The starting design was a nanobody that sat against a largely hydrophobic helix and nearby loops of a tyrosine-specific protein phosphatase domain-containing protein from Chloroflexota.

Starting binder: QVQLVESGGGLVQVGGSLRLSCVVSGSISRIFAIGWYRQAPGKRREMVADILIGGFIYYAGSVKGRFTISRDNAKKTSYLQMNNVKPEDTGVYYCRLADSRDYWGQGTQVTVSS

Target: MEHVYWVWNDLLAGRSGPTRAPWNAQTLYAGGIRAVVSLAQEVNVEDLTAYGILHYRGEFPPLSLFSEGMRKAFIYMALPVWRFIDTQVTAGKPTLVHCFAGQDRTGVILSGYLVTYQGLDPEKAIAQVRAVNPLVMREEGYEATVHLLSPNKLPDPRTLL

In silico complex, binder last:
Amino acid sequence: MEHVYWVWNDLLAGRSGPTRAPWNAQTLYAGGIRAVVSLAQEVNVEDLTAYGILHYRGEFPPLSLFSEGMRKAFIYMALPVWRFIDTQVTAGKPTLVHCFAGQDRTGVILSGYLVTYQGLDPEKAIAQVRAVNPLVMREEGYEATVHLLSPNKLPDPRTLL
Amino acid sequence: QVQLVESGGGLVQVGGSLRLSCVVSGSISRIFAIGWYRQAPGKRREMVADILIGGFIYYAGSVKGRFTISRDNAKKTSYLQMNNVKPEDTGVYYCRLADSRDYWGQGTQVTVSS
């Protein structure tokens, strides 16, 4: 499978979106992918359920996260995404996360899952994702967003802001 | 496309009140953030108040307790109520809307005089 980078236990991976680097849905399925998380509001993604792949569609805007409020708003939107990922991963279903380039929004979702559900410190989670894709979270505010999270703790949306 | 038009700026005495309005026109599918920013002469543009996705409201420390942001969804309008204004509140106030991209208004001048 081209452009796929695995961040955890052959169960969680990232990739660029199909507009930037076309994929073949049958090849994803044959390669073991059972769930896909599409993050990019600006990318049109084919319906993967026709190929036996569970498909979560998030609509994260392609914006820099230059203020603390915006970083927390990103985390608010990420809460159901992390719950979805953990549901698939604990069921042994390899899950692929992508945005447009597979770097910023994808990097925070992958790193944030490792922090909130797998107990890594933010620095270690970021390093683990960057070990397989050194380009993640280079845009303003994305790395800082991961540092707002605590190991094994999902933020409460009522007190997040 | 999407346009933001601010109004309500002007001259206000120290300790006084002023209400800014921002009317949003065009098609908006989903709002990530809508808020107010300001720029004083010789300074960077700074966040004043934001209404974020989920309904959360965030204020700069320098205005908390004095300014209130609100919106009227039926009128597609955002408001900034400025109370107990200080000289350091002087500047150009910009409405901002973030959905799939950032949109900015042209700005409205607020001048606090003693």

All structures and binding effects here were computational estimates, still needing experimental confirmation. Numbering ran sequentially along each chain.

The binder's Phe32, in CDR1, lay against target Pro61, Met70, Ala73, Phe74 and Met77. In CDR2, Leu52, Ile53, Phe56 and Tyr58 lined the target helix, with Leu52 and Phe56 also reaching the target's C-terminal loop. Framework Tyr37 and CDR3 Arg96 met target Phe66.

The first variant, isoleucine 53 to glycine with tyrosine 58 to phenylalanine, ranked far worse than the start. Ile53 had covered target Met77, and Tyr58 had hydrogen-bonded to target Glu68. No reliable pose emerged, and losing either the hydrophobic side chain or the hydroxyl could have been responsible.

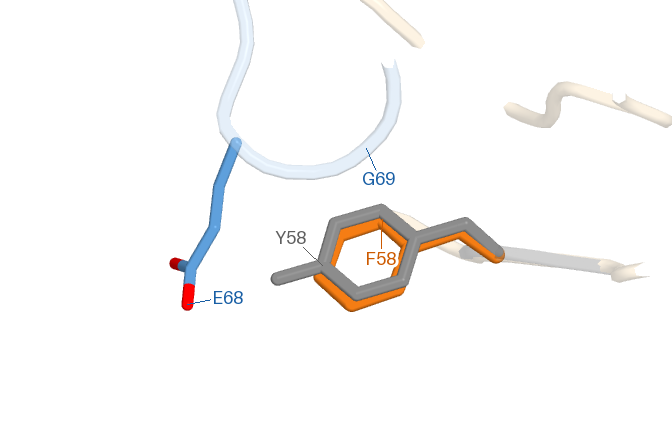
Tyrosine 58 (gray) to phenylalanine (orange), overlaid on the earlier pose beside target Glu68 and Gly69 (blue). Dashes in these pictures mark polar contacts in a single prediction; the discussion ignores those that don't recur across predictions.

Leucine 52 to tryptophan with alanine 98 to tyrosine also ranked far worse. Leu52 had fitted against target Gly69, Ala73 and Leu161, while Ala98 grazed target Leu63. The binder's placement became uncertain, perhaps because one or both large rings lacked room.

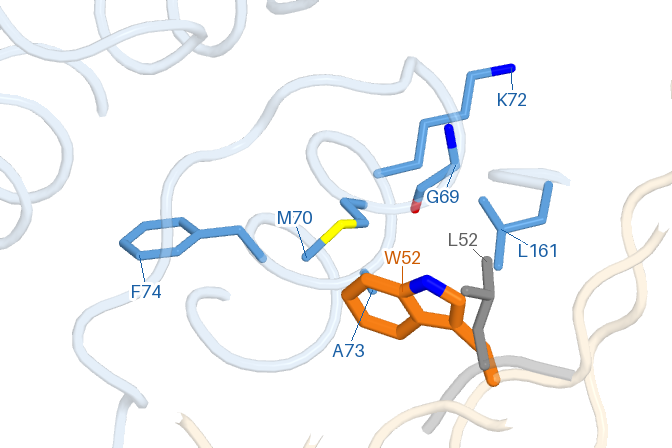
Leucine 52 to tryptophan, overlaid on the earlier pose near target Gly69, Ala73 and Leu161.

Changing phenylalanine 56 to glutamate gave a far worse ranking and no dependable pose. The ring had rested against target Tyr76, Pro157 and Leu161. That largely nonpolar patch probably offered a carboxylate little compensation for shedding its water.

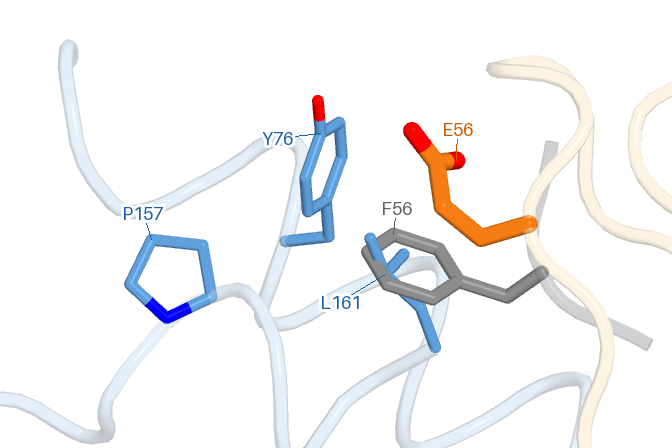
Phenylalanine 56 to glutamate, with target Tyr76, Pro157 and Leu161.

Leucine 52 to phenylalanine, glycine 54 to alanine and tyrosine 58 to histidine together ranked better, making this variant the incumbent, the best so far. Phe52 kept contact with target Gly69 and Ala73 and exchanged Leu161 for Met70. Ala54 pressed on target Tyr76, which glycine had only brushed. His58 stayed against target Gly69 without the hydrogen bond to Glu68, so that bond appeared dispensable. A flat ring plausibly suited the helix's small residues, although no replacement was isolated.

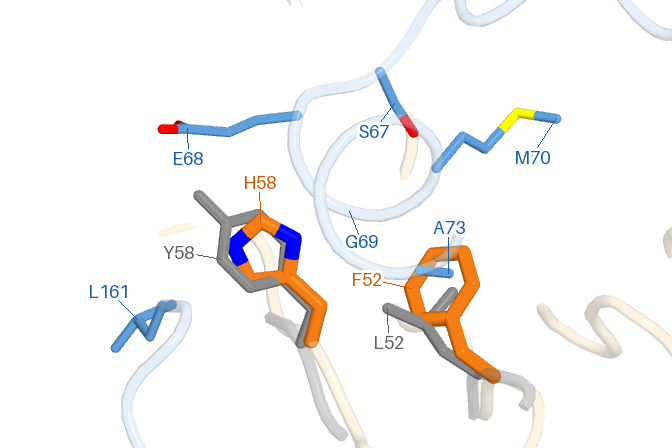
Leucine 52 to phenylalanine and tyrosine 58 to histidine, with target Glu68, Gly69, Met70 and Ala73.

Against this incumbent, arginine 96 to tyrosine with aspartate 99 to glutamate ranked worse. Tyr96 retained target Phe66 but lost arginine's contact with Met70. Glu99 made a backbone hydrogen bond to target Gln41, which aspartate had scarcely reached. The lost packing may have outweighed the new bond.

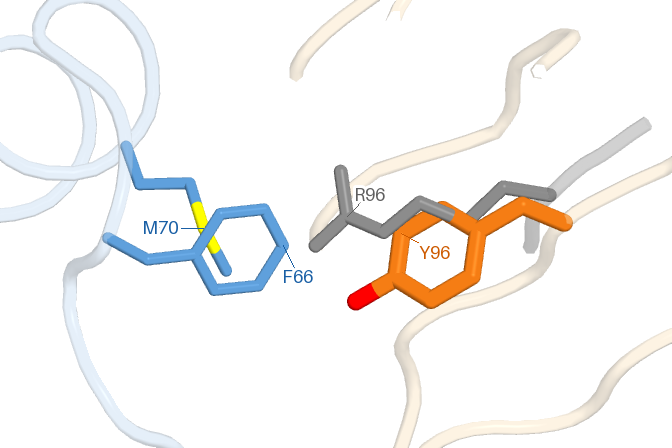
Arginine 96 to tyrosine, with target Phe66 and Met70.

The variant combining phenylalanine 32 to leucine and histidine 58 to serine ranked far worse and could not be placed reliably. Phe32 had met target Pro61, Met70, Ala73 and Met77, and His58 had covered target Gly69. Either ring's removal might have loosened the fit.

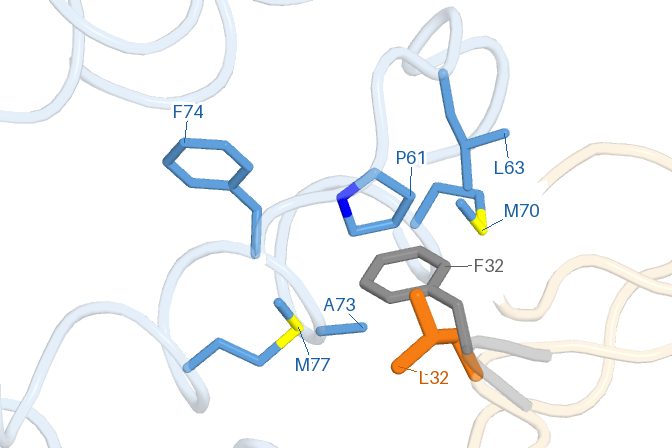
Phenylalanine 32 to leucine, with target Pro61, Met70, Ala73 and Met77.

Arginine 30 to serine with phenylalanine 52 to leucine likewise ranked far worse, with no convincing pose. Arg30 had hydrogen-bonded to the backbone of target Glu59, and Phe52 had lain along the helix. Leucine had been tolerated at the start, which cast suspicion on serine's shorter reach without settling the cause.

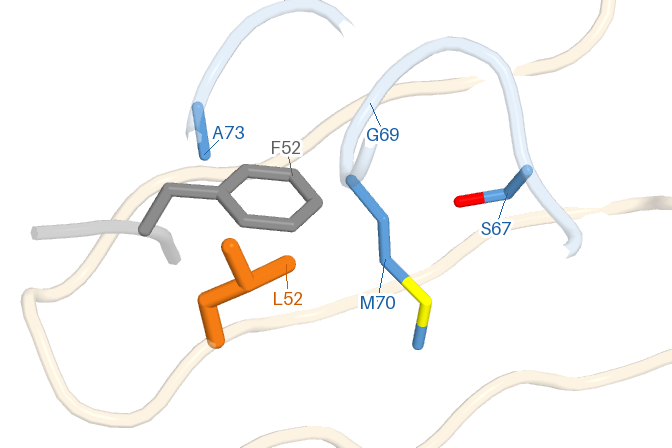
Phenylalanine 52 to leucine, with target Gly69, Met70 and Ala73.

With phenylalanine 32 to arginine, phenylalanine 52 to glutamine and isoleucine 53 to phenylalanine, the design ranked far worse. Its pose was unresolved. The old side chains had together covered target Met70, Ala73 and Met77, a surface probably ill suited to charged or polar groups. Extra bulk at 53 may also have interfered.

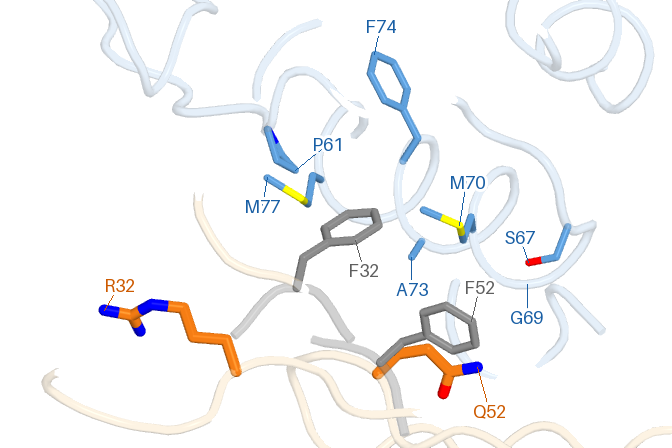
Phenylalanine 32 to arginine and phenylalanine 52 to glutamine, overlaid on the earlier pose near target Met70, Ala73 and Met77.

Aspartate 99 to serine ranked better and was carried forward. Both residues only skimmed target Gln41, Pro61 and Leu63. Elsewhere, binder Phe32 regained target Phe74, and binder Arg30 lost its bond to target Glu59. Removing a charge beside nonpolar residues may have helped, but the contacts gave no clear explanation.

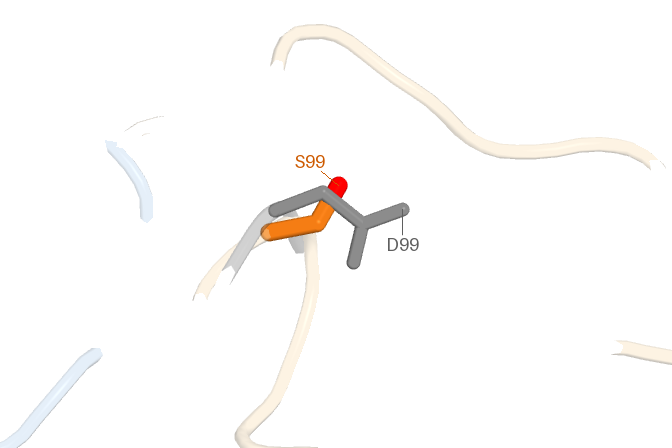
Aspartate 99 to serine, with no target residue near enough to draw.

Next came phenylalanine 32 to valine with alanine 54 to glycine, which ranked better and became the incumbent. Val32 kept target Pro61, Leu63, Met70 and Met77 while giving up Ala73 and Phe74, and Gly54 hardly reached target Tyr76. Binder Arg30 settled against target Glu59 and restored its backbone bond, while binder Arg96 left target Phe66. Smaller residues perhaps let the loops seat more comfortably.

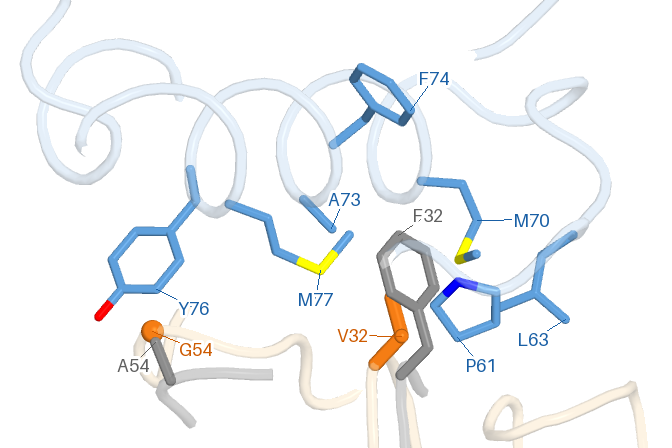
Phenylalanine 32 to valine and alanine 54 to glycine, with target Pro61, Met70, Tyr76 and Met77.

Phenylalanine 52 to tyrosine with serine 99 to alanine ranked better again, and both were kept. Tyr52 covered the same target Gly69, Met70 and Ala73, and Ala99 remained marginal beside target Pro61 and Leu63. Binder Arg96 returned to target Phe66, and binder Ala98 closed onto target Leu63. The gain may have reflected this snugger CDR3, though neither replacement could be credited alone.

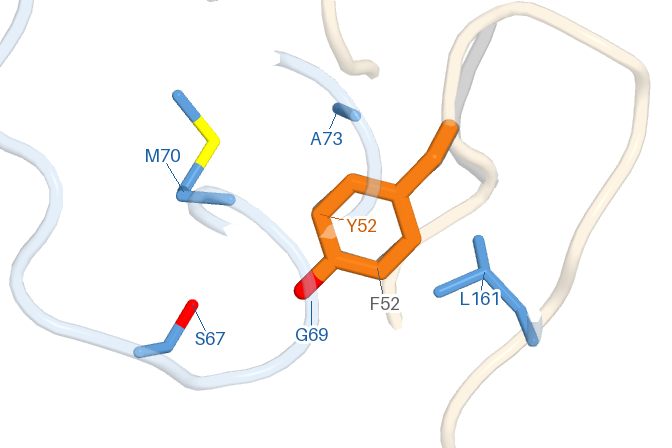
Phenylalanine 52 to tyrosine, with target Gly69, Met70 and Ala73.

A far worse ranking followed arginine 30 to serine with tyrosine 52 to proline, and no trustworthy pose remained. Arg30 had reached target Met77 and the Glu59 backbone, probably too far for serine. Proline removed the ring lying on the helix and may have distorted CDR2.

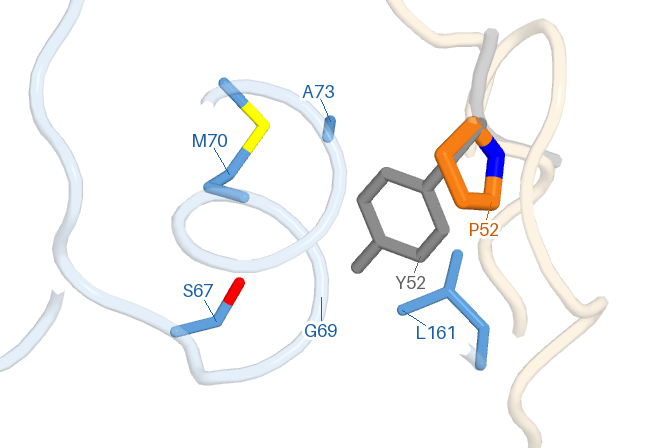
Tyrosine 52 to proline, overlaid on the earlier pose near target Gly69, Met70 and Ala73.

Glycine 54 to asparagine, on its own, ranked far worse and left the pose uncertain. Glycine had sat just within reach of target Tyr76. Since alanine had been accommodated earlier, asparagine's size or polarity seemed a likelier cause than a strict need for glycine.

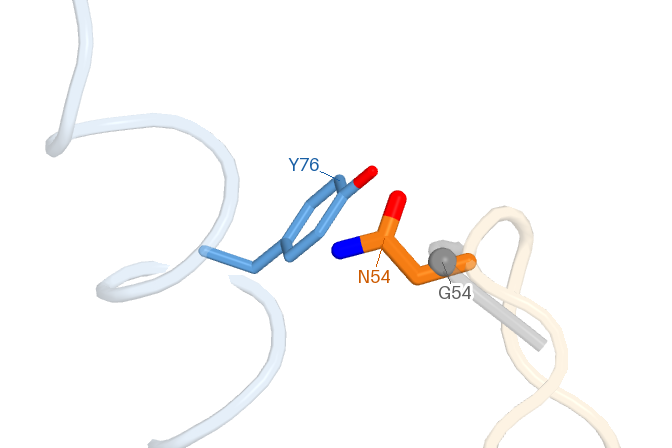
Glycine 54 to asparagine, overlaid on the earlier pose beside target Tyr76.

Pairing valine 32 to lysine with tyrosine 52 to glycine produced a variant that ranked far worse and lacked a credible pose. Lysine brought charge where valine had met target Pro61, Leu63, Met70 and Met77, while glycine removed the cover over target Gly69 and Ala73. Either could have disrupted the hydrophobic centre.

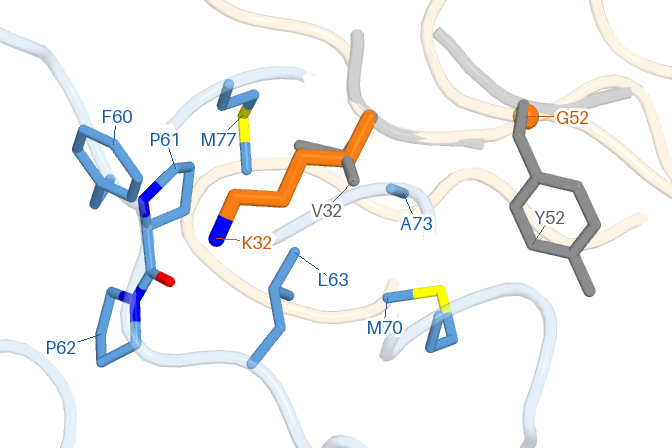
Valine 32 to lysine and tyrosine 52 to glycine, overlaid on the earlier pose near target Pro61, Leu63 and Met70.

Tyrosine 52 to histidine alone ranked far worse. The binder adopted a different pose, with His52 against target Gly92 instead of Gly69, Met70 and Ala73. The smaller, more polar imidazole apparently could not stand in for tyrosine on that nonpolar face.

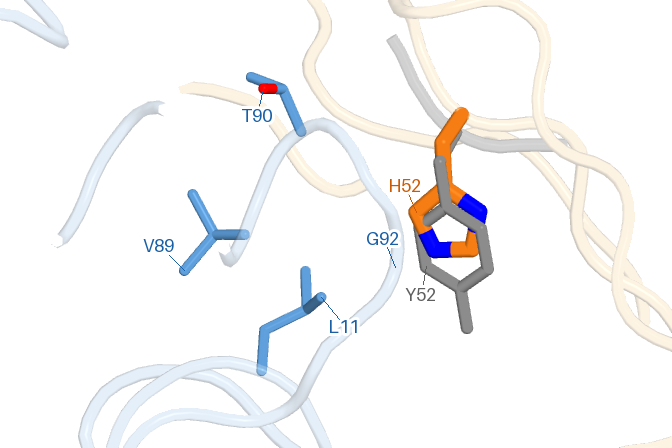
Tyrosine 52 to histidine, with the old binder overlaid on the new pose near target Leu11, Val89, Thr90 and Gly92.

Tyrosine 52 to isoleucine with isoleucine 53 to glutamine ranked far worse too, without a well-defined pose. Ile53 had contacted target Ala73, Tyr76 and Met77, where an amide probably fitted poorly. Branched isoleucine at 52 may also have failed to lie along the helix as tyrosine had.

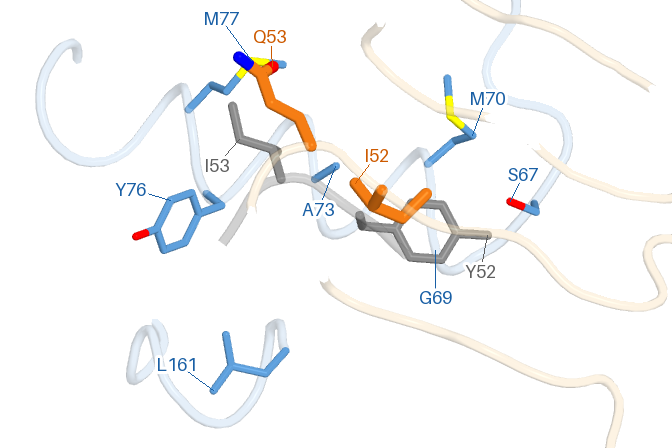
Tyrosine 52 to isoleucine and isoleucine 53 to glutamine, with target Gly69, Ala73, Tyr76 and Met77.

The best design overall was the incumbent carrying Val32, Tyr52, His58 and Ala99, with position 54 back to glycine. It ranked far better than the start, and its interface was confidently predicted.

Final binder: QVQLVESGGGLVQVGGSLRLSCVVSGSISRIVAIGWYRQAPGKRREMVADIYIGGFIHYAGSVKGRFTISRDNAKKTSYLQMNNVKPEDTGVYYCRLAASRDYWGQGTQVTVSS

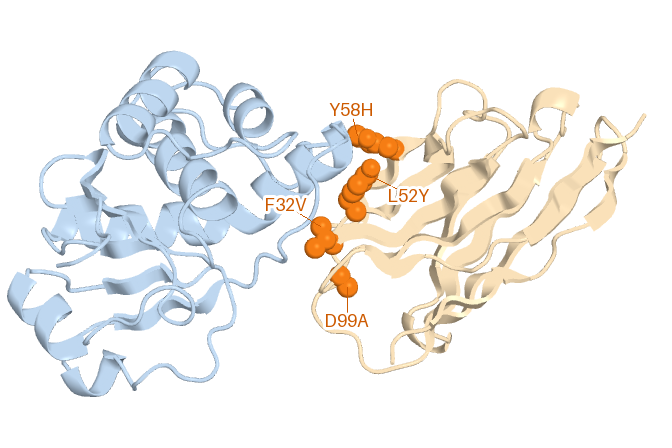
The final complex, with the target pale blue, the binder pale orange and side chains differing from the start as orange spheres.

The predictions favored hydrophobic coverage of the target helix and neighbouring loops. This meant compact valine at binder position 32 against Pro61, Leu63, Met70 and Met77, and tyrosine or phenylalanine at 52 over Gly69, Met70 and Ala73. Binder Ile53 continued along the helix, and Phe56 covered target Leu160 and Leu161. Around this centre, the long Arg30 reached the target's Glu59 backbone, Tyr37 and Arg96 met target Phe66, and Ala98 fitted against target Leu63 and Met70. Small, uncharged residues were favored at 54 and 99. The clearest things to avoid were glutamate at 56, asparagine at 54 and histidine at 52. Combined replacements also argued, less directly, against positive charge at 32, shortening Arg30 or replacing Ile53.